# Fitting an antibody to a mixed surface on L-rhamnose mutarotase

How does an antibody cover a surface where acids, bases, amides and greasy side chains all sit close together? Every polar group it buries gives up water and needs a new partner, while the nonpolar patches call for a close fit. That was the problem posed by a site of helices and loops on L-rhamnose mutarotase from Pseudomonadota.

Here is the target: MKTFVRILDLKDDDRLIEEYKRHHKAVWPQVIQSLRKTGVIDMNIYAFGNRLVMLLATEDEYQPEDAFQQYLSFDPACVEWEEKMGQYQQPVPGAPPGAKWVSMECCFSLSDYQ

And here is the starting antibody Fv: VH: QVQLVQSGSELKKPGASVKVSCKASGYTFTDFMIHWVRQAPGQGLEWMGWISTESGEPTYADDFKGRFVFSLDTSVSTAYLQISSLKAEDTAVYYCARLLRLGYKGDYWGQGTLVTVSS VL: DIVMTQSPLSLPVTPGEPASISCKSSQSLLSLDFGINLLAWYLQKPGQSPQLLIYWASNRASGVPDRFSGSGSGTDFTLKISRVEAEDVGVYYCKQSLDGIAFGQGTKLEIK

Co-folded model of the target and the binder:
């Protein structure tokens, strides 16, 4: 099992933040099915203000460089979902140009210690 | 069936204003941004910017900050382009479009609106 | 702001012959999150709205004949037509969608 942590901001507008959260209480079934087909075991998105943190757990065979293109290709609804969500989102400060979710570096792991 | 239907051609004098409408149908209007694209006679496509149909917030390309204003009426699924203080060089076809940034099935263009500015 | 540069700007072609159009961007169009190049190709036939041909640099849109192919990554992209037909006449544009939108200048394909 692989784990990833990613960050993204929402636009700093209370109504848009609440709408984004509401949409994620009823995510389109085609999006859910396509995510599972890429080898995602679990995905949790946490919010504090307009900052989002995604915890992603995947199968060992999961290839991050291929998975998102496959996800978008499995069902046209996935492209539409990502475009819809894009209206709420903005890059975190310091994000590279064109980045959406930015991967975080793991700087401490307890399991490295006996 | 997704459609974007624009208002008819306009003939204007310099200094006047024009408002082009773009009525969307066949999808949930607030799910996708509306883009505006200009094409002067014999010239290429110029992206003017977009408007978020969810928030109403416009983003303008640098060359279109000023006399060009994007707006919406979500109650009738319609986007608008208003151009003030018209100049002869504003003569062009103006397209509205639903362009997917991620580029998979779903680019839809209006038929274009010719705005002619002449004395 | 990402600048898109096409070449050639005019492309006369004998029917049945191949055609190739280059598009270069001032910055990489490879999305860091998505692992895809946000580069599309459009054809605008005379008197018509533009129509999508290629998305993600190399994927054909629905209904586009397989004589059209796209290739490239990062900053250098190519549209190829293996065998030009009369219906292919028009102006071809590349478009980036990584940061805002920008079109190339256009390549006018003509039958000679």
């Amino acid at each position: 099992m692989k784990t990833f942590v990613r960050i993204l901001d929402l636009k700093d507008d209370d109504r848009l933040i609440e709408e984004y959260k509401r949409h994620h209480k009823a995510v389109w079934p085609q999006v859910i099915q396509s995510l599972r087909k890429t080898g995602v075991i679990d995905m949790n998105i946490y919010a504090f203000g307009n900052r989002l943190v995604m915890l992603l757990a995947t199968e060992d065979e999961y290839q991050p460089e291929d998975a998102f293109q496959q996800y978008l290709s499995f069902d046209p609804a996935c492209v539409e979902w990502e475009e819809k969500m894009g209206q709420y989102q903005q890059p975190v400060p310091g994000a590279p140009p064109g980045a959406k979710w930015v991967s975080m570096e793991c700087c401490f792991s307890l399991s490295d210690y006996q | 069936q997704v459609q974007l239907v624009q208002s008819g051609s306009e003939l204007k004098k310099p200094g006047a204003s024009v408002k082009v409408s773009c009525k969307a149908s066949g999808y949930t209007f607030t799910d996708f941004m509306i883009h505006w694209v200009r094409q002067a006679p014999g010239q290429g496509l110029e992206w003017m910017g977009w408007i978020s149909t969810e928030s109403g917030e416009p983003t303008y390309a640098d060359d279109f900050k000023g006399r060009f204003v994007f707006s919406l009426d979500t109650s009738v699924s319609t986007a608008y382009l208003q151009i003030s203080s018209l100049k002869a060089e504003d003569t062009a076809v103006y397209y509205c479009a639903r362009l997917l940034r991620l580029g998979y099935k779903g680019d839809y263009w209006g038929q274009g609106t010719l705005v002619t500015v002449s004395s | 702001d990402i600048v898109m540069t096409q070449s050639p700007l005019s492309l006369p072609v004998t029917p049945g012959e191949p055609a190739s159009i280059s598009c270069k961007s001032s910055q990489s169009l490879l999305s860091l999150d998505f692992g895809i190049n946000l580069l599309a190709w459009y054809l605008q036939k005379p008197g018509q709205s533009p129509q999508l041909l290629i998305y993600w640099a190399s994927n054909r849109a629905s209904g586009v004949p397989d004589r059209f192919s796209g290739s490239g990554s990062g900053t250098d992209f190519t549209l190829k037509i293996s065998r030009v037909e009369a219906e292919d006449v028009g102006v071809y544009y590349c478009k980036q969608s990584l940061d805002g939108i920008a079109f190339g200048q256009g390549t006018k394909l003509e039958i000679k």

All structures and binding outcomes here were predictions, with no experimental measurements behind them. A script chose the mutations and applied them to the best design so far, which I'll call the baseline. Numbering runs sequentially along each chain. Antibody residues carry the label VH or VL, and unlabelled residues belong to the target.

## 1. VL D33L

Let's begin in CDR-L1, where VL Asp33 rested against the target's Ala99 and Lys100 and hydrogen-bonded to the backbone of Lys100 and Trp101. The D33L variant was expected to bind far more weakly than the baseline, and it was dropped. No reliable pose emerged. Leucine is close to aspartate in shape but its side chain cannot accept hydrogen bonds, so it probably left that backbone unsatisfied.

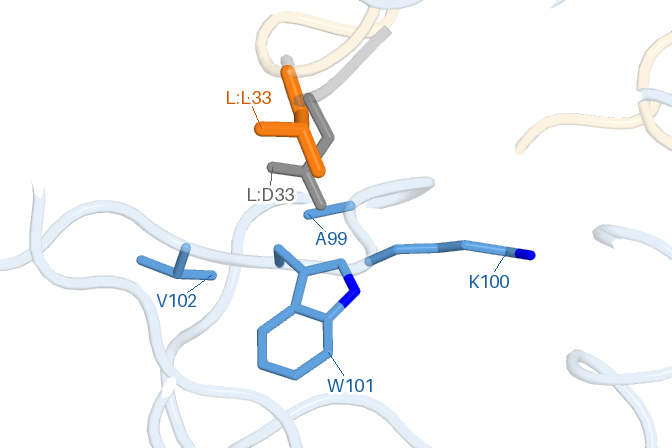
VL D33L, with the old side chain in gray, the new one in orange, and target Ala99, Lys100, Trp101 and Val102 in blue. These views use one predicted model apiece and draw its polar contacts as dashes; the text follows the consensus of the predictions, so the two can differ.

## 2. VH L99K

In CDR-H3, VH Leu99 had no consistent contact with the target. Judged against the baseline, L99K conferred diminished predicted binding, and leucine stayed. The complex could not be placed with confidence, so contacts offered no explanation. Perhaps a charge here disturbed the loop's own packing.

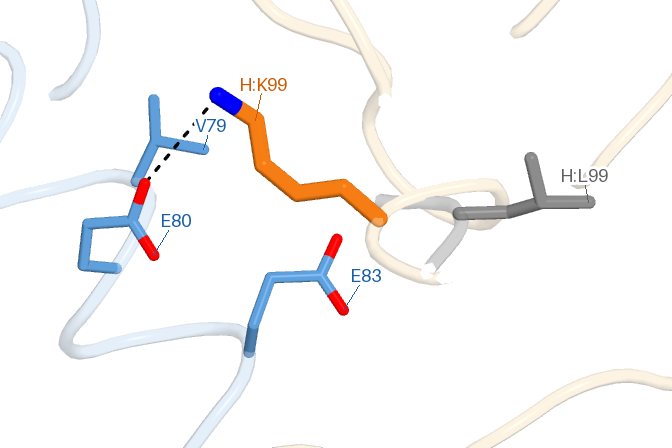
VH L99K, shown with target Val79, Glu80 and Glu83.

## 3. VL D33F

This trial returned to VL Asp33, the partner of the Lys100 and Trp101 backbone. Applied to this binder, D33F yielded a design predicted to be about equivalent to the baseline, which kept its aspartate. The ring lay against Arg6, Phe68, Lys100 and Trp101, while the hydrogen bonds disappeared and VL Leu32 let go of Pro96. Why did phenylalanine manage where leucine had not? Its broader surface plausibly made enough new packing to repay the loss.

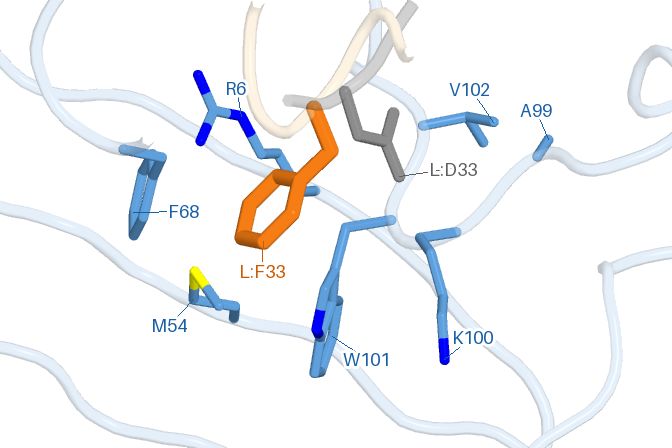
VL D33F among target residues including Arg6, Phe68, Lys100 and Trp101.

## 4. VH D31M

Over in CDR-H1, VH Asp31 lay against Lys84, formed a salt bridge with it, and hydrogen-bonded through its own backbone to Gln87. The verdict on D31M was a predicted affinity greatly diminished versus the baseline. The variant had no dependable pose and was discarded. Methionine presumably offered too little polarity for this charged stretch of helix.

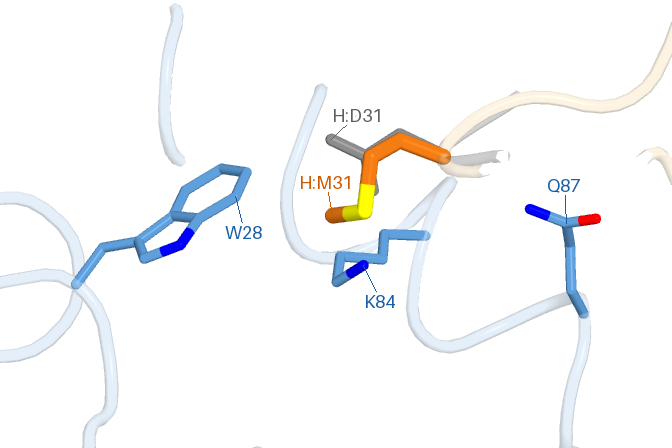
VH D31M laid onto the earlier design's pose, with target Trp28, Lys84 and Gln87.

## 5. VH T30Y

Next door, VH Thr30 also used its backbone to hydrogen-bond to Gln87. Modeling suggested that, upon T30Y, the binder lost a great deal of affinity, so the baseline stood. The binding geometry became uncertain. You might think a backbone contact would survive any side chain, but swapping a small, branched residue for a large ring may have reshaped the loop that presented it.

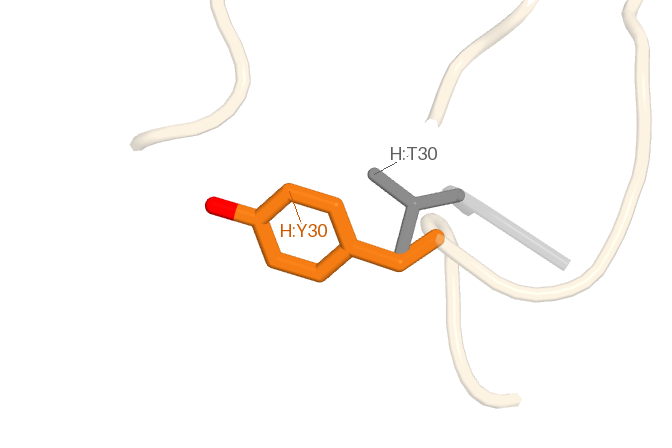
VH T30Y, with no target residue near enough to be drawn.

## 6. VH S52D

Gln87 had another hydrogen-bond partner in CDR-H2, VH Ser52. With S52D in place, computed binding was weaker than for the baseline, and the mutation was set aside. The aspartate formed a salt bridge with Lys11, but the bond to Gln87 was gone. VH Glu54 also lost its hold on Gln87 and its salt bridge with Arg15. The new ion pair apparently could not make up for the disrupted network.

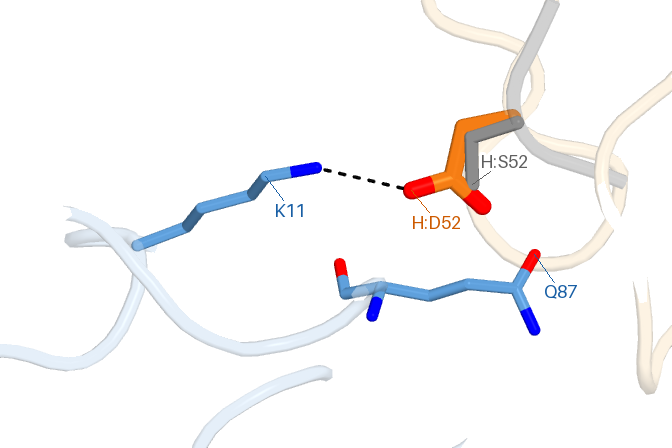
VH S52D with target Lys11 and Gln87.

## 7. VL W56D

In CDR-L2, VL Trp56 leaned on Leu72. Compared with the baseline, the W56D variant was expected to bind much more weakly, and tryptophan was kept. There was no trustworthy pose to inspect, but a small carboxylate would likely be a poor substitute for an indole covering a leucine.

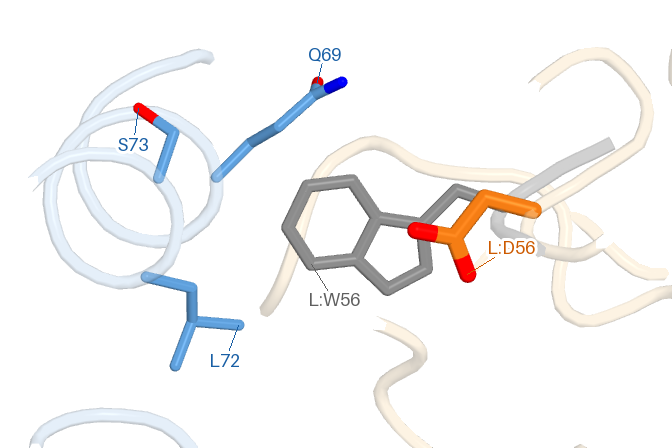
VL W56D with target Gln69, Leu72 and Ser73.

## 8. VH R101T

Back in CDR-H3, VH Arg101 hydrogen-bonded to Glu83 through its backbone. Judged against the baseline, R101T conferred improved predicted binding, and the variant became the new baseline. Threonine preserved the backbone bond and added a side-chain hydrogen bond to the same glutamate, while VH Leu102 gained contact with Val79. Notice that arginine, despite its charge, had shown no salt bridge. A short hydroxyl was apparently better placed to meet the carboxylate.

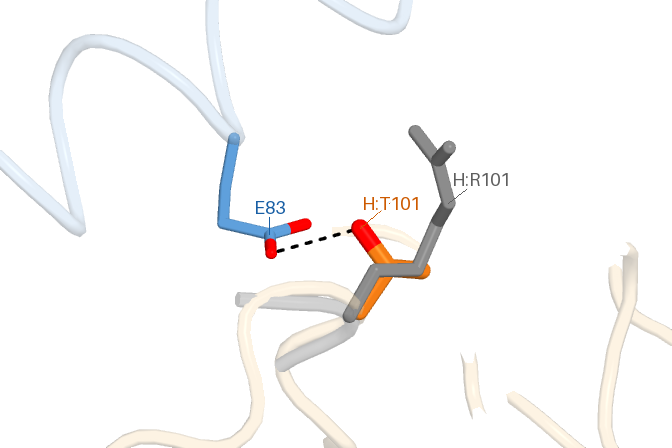
VH R101T beside target Glu83.

## 9. VH S52H + VL F34V

Here both chains changed. VH Ser52 had bonded to Gln87, and VL Phe34 in CDR-L1 had nestled among Phe68, Tyr71, Leu72 and Glu82. Applied together, S52H + F34V yielded a far looser binder in the prediction, and neither was kept. No convincing pose was found. Histidine may have crowded Gln87, or valine may have left a gap in the packing; the trial could not separate the two.

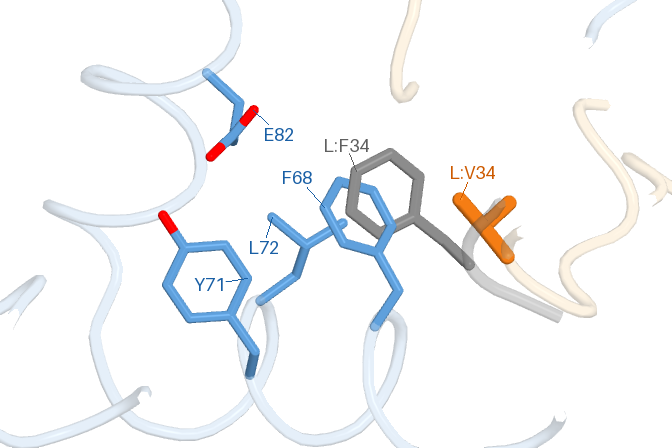
VL F34V with target Phe68, Tyr71, Leu72 and Glu82.

## 10. VH D31N

VH Asp31, still salt-bridged to Lys84 and backbone-bonded to Gln87, was now exchanged for its amide. The verdict on D31N was a predicted affinity improved over the baseline, and it was carried forward.

Asparagine touched and hydrogen-bonded to both Glu80 and Lys84, and its backbone bonded to that of Lys84. Elsewhere, VH Leu102 gained packing against Phe68 and Glu83, and VH Glu54 left Arg15 and the like-charged Glu19 for a salt bridge with Lys84. An amide both donates and accepts hydrogen bonds, which probably suited a spot between an acid and a base. Aspartate's side chain could only accept, and methionine's did neither well.

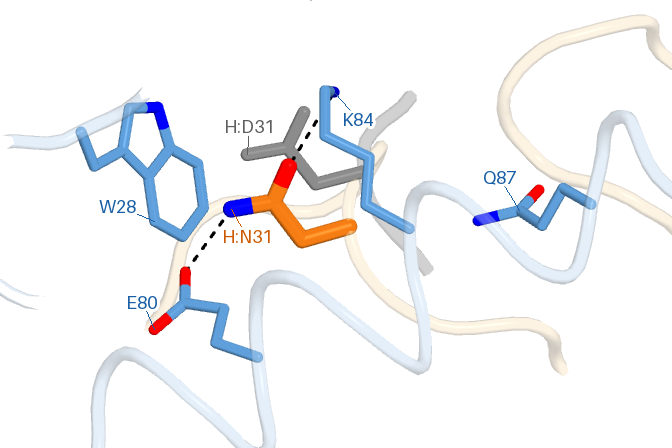
VH D31N with target Trp28, Glu80, Lys84 and Gln87.

## 11. VH E54A + VL G35N

By now VH Glu54, in CDR-H2, lay against Lys84, Gln87 and Tyr88, with a salt bridge to the first, a backbone hydrogen bond to the second and a hydrogen bond to the third. VL Gly35, in CDR-L1, grazed Glu65. Modeling suggested that, upon E54A + G35N, the binder gained affinity, and both mutations entered the baseline.

Alanine kept the backbone bond to Gln87 and the packing against Gln87 and Tyr88, while the backbone of VL Asn35 bonded to Gln69. Removing a charge may have saved the cost of stripping away its water, or replacing glycine may have steadied CDR-L1. Neither mutation could be credited alone.

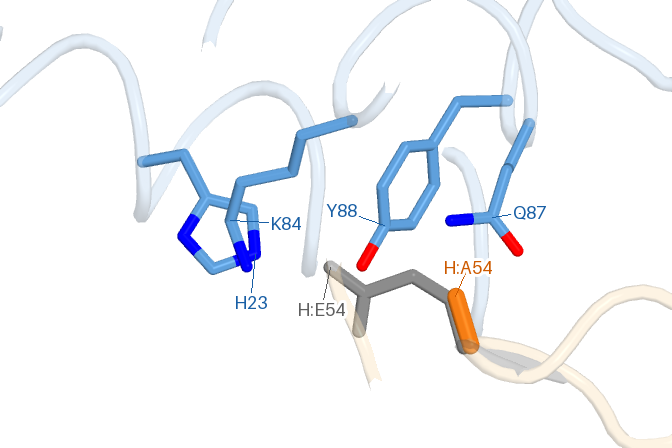
VH E54A with target His23, Lys84, Gln87 and Tyr88.

## 12. VL F34Y + VL L98P

In this baseline, VL Phe34 touched Phe68 and Lys100 and bonded through its backbone to Gln69. VL Leu98, in CDR-L3, covered Pro97 and Gly98. With F34Y + L98P in place, computed binding was about the same, so the baseline stayed. Tyrosine kept the ring's packing without the Gln69 bond, proline reached only Gly98, and VL Asp33 lost its contacts with Ala99 and the Lys100 backbone. This part of the interface seemed to tolerate some rearrangement.

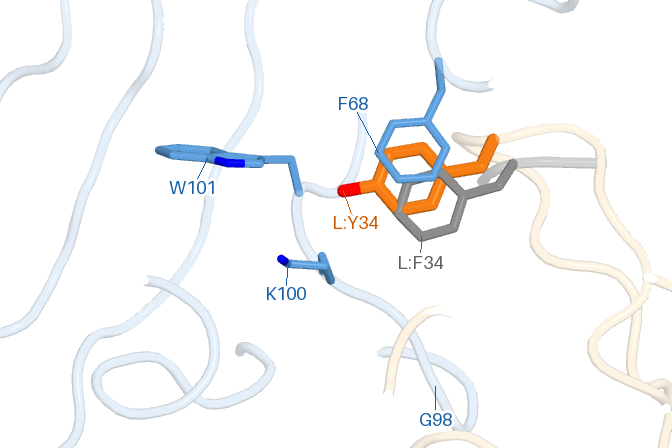
VL F34Y with target Phe68, Gly98, Lys100 and Trp101.

## 13. VH L100R

VH Leu100, in CDR-H3, sat against Glu83. The L100R variant was expected to bind far more weakly than the baseline and was rejected. Arginine merely brushed Val79 and Glu83, forming no salt bridge. VH Leu102 lost Phe68, and VL Phe34 and VL Asn35 lost their bonds to Gln69, although VH Tyr104 picked up Pro76 and VL Asp33 gained contacts with Lys100 and Trp101. Such scattered changes suggested that the long, charged side chain had shifted how the antibody sat.

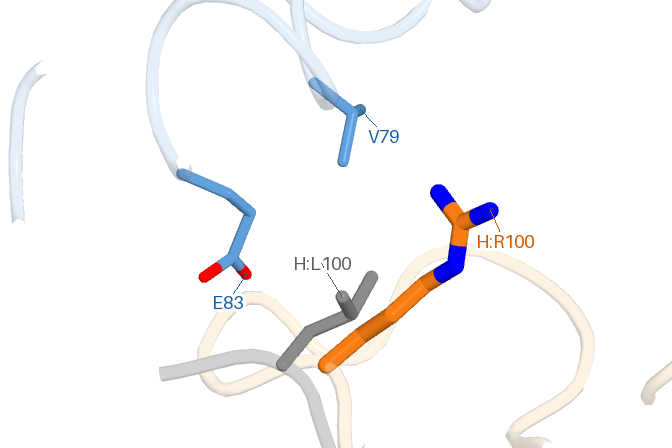
VH L100R with target Val79 and Glu83.

## 14. VH L99F + VL F34Y

VH Leu99 now skimmed Glu83, while VL Phe34 still met Phe68, Lys100 and Gln69. Judged against the baseline, L99F + F34Y conferred essentially no change in predicted binding and was not adopted. Both new residues reproduced the old contacts, including the backbone bond to Gln69. Unless their effects cancelled, VH position 99 accepted another hydrophobic residue more readily than it had lysine, and the added hydroxyl mattered little.

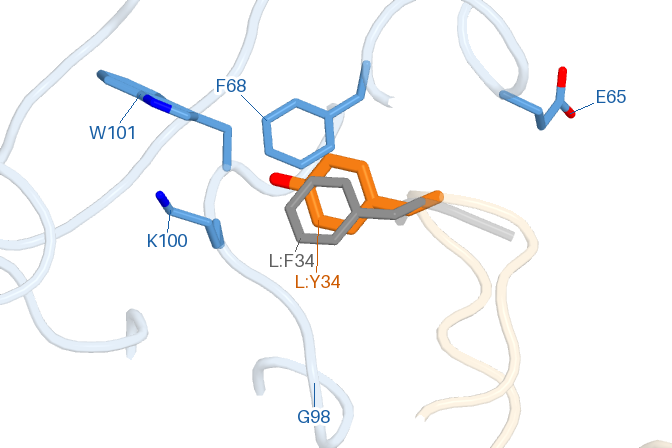
VL F34Y with target Glu65, Phe68, Gly98, Lys100 and Trp101.

## 15. VH Y104F

Further along CDR-H3, VH Tyr104 rested on Val79. Applied to this binder, Y104F yielded a design modeled as roughly equivalent to the baseline, so tyrosine remained. Phenylalanine made the same contact, which suggested that the ring did the work without much help from the hydroxyl.

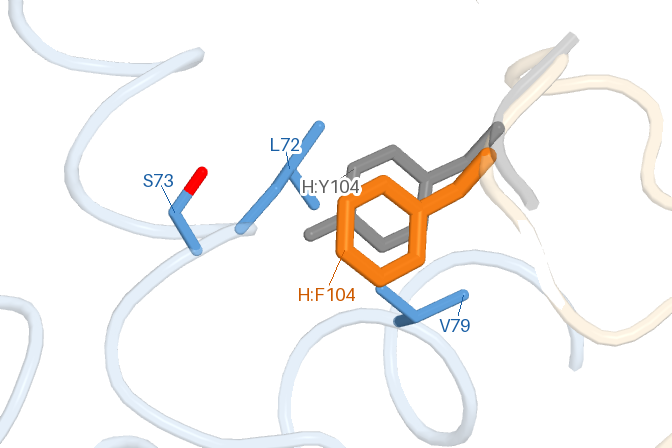
VH Y104F with target Leu72, Ser73 and Val79.

## 16. VL N35S

VL Asn35 had a backbone hydrogen bond to Gln69. The verdict on N35S was a predicted affinity retained from the baseline, which went unchanged. Serine made only glancing contact with Glu65 and Gln69, so that bond appeared dispensable. This did not settle which half of E54A + G35N had helped, since serine, like asparagine, is less flexible than glycine.

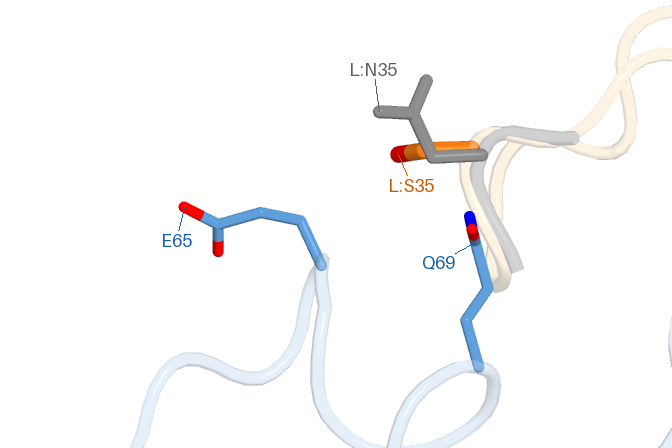
VL N35S with target Glu65 and Gln69.

## 17. VL L98G

This mutation removed the side chain of VL Leu98, which had lain over Pro97 and Gly98. Modeling suggested that, upon L98G, the binder retained its affinity, and the baseline was left as it was. The new glycine made a backbone-to-backbone hydrogen bond with the target's Gly98, which VL Leu38 now touched as well. Meanwhile VL Asp33 lost Ala99 and its bond to the Lys100 backbone. Gains and losses plausibly balanced.

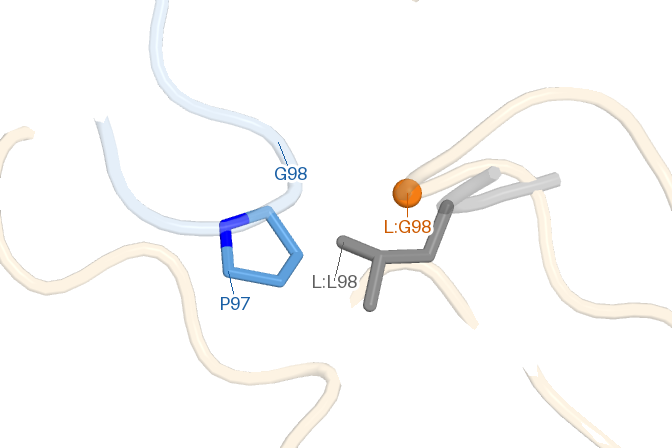
VL L98G with target Pro97 and Gly98.

## What the target asked of a binder

The best design overall came from trial 11 and carried VH D31N + E54A + R101T with VL G35N. It was predicted to bind far better than the start, and its interface was modeled with confidence.

Here is its sequence: VH: QVQLVQSGSELKKPGASVKVSCKASGYTFTNFMIHWVRQAPGQGLEWMGWISTASGEPTYADDFKGRFVFSLDTSVSTAYLQISSLKAEDTAVYYCARLLTLGYKGDYWGQGTLVTVSS VL: DIVMTQSPLSLPVTPGEPASISCKSSQSLLSLDFNINLLAWYLQKPGQSPQLLIYWASNRASGVPDRFSGSGSGTDFTLKISRVEAEDVGVYYCKQSLDGIAFGQGTKLEIK

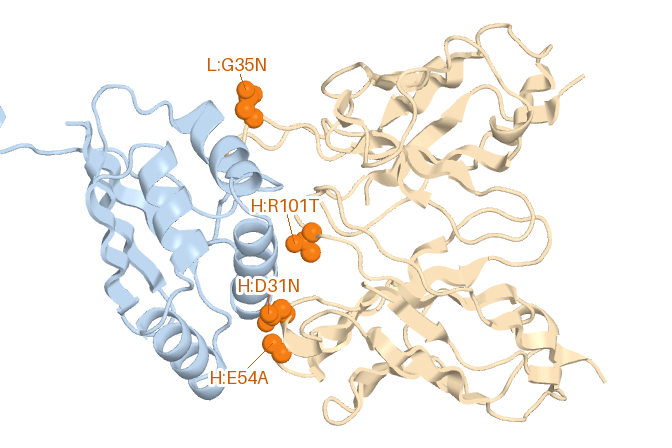
The whole final complex, with the target in pale blue, the binder in pale orange, and side chains that differ from the start as orange spheres.

So what should you take away? The predictions favored a heavy chain that met the target's polar helix with compact hydrogen-bonding groups: an amide at VH 31 for Glu80 and Lys84, and threonine at VH 101 for Glu83. They favored keeping Gln87 surrounded by VH Thr30, VH Asn31, VH Ser52, VH Thr53 and the backbone of VH 54, where alanine served well, though it was tested only alongside VL G35N.

Around that polar core, they favored hydrophobic packing, with leucines at VH 100 and VH 102, tryptophan at VL 56 against Leu72, and either phenylalanine or tyrosine at VL 34 and VH 104. VL 33 could hold the target's loop with aspartate or with a broad ring, while VL 35 and VL 98 allowed some latitude.

The changes to avoid, by these predictions, were new charges at VH 52, VH 99, VH 100 or VL 56, a bulky ring at VH 30, and nonpolar aliphatic side chains at VH 31 or VL 33. Even on this highly charged surface, a well-placed neutral hydrogen bond tended to serve better than an opposite charge nearby.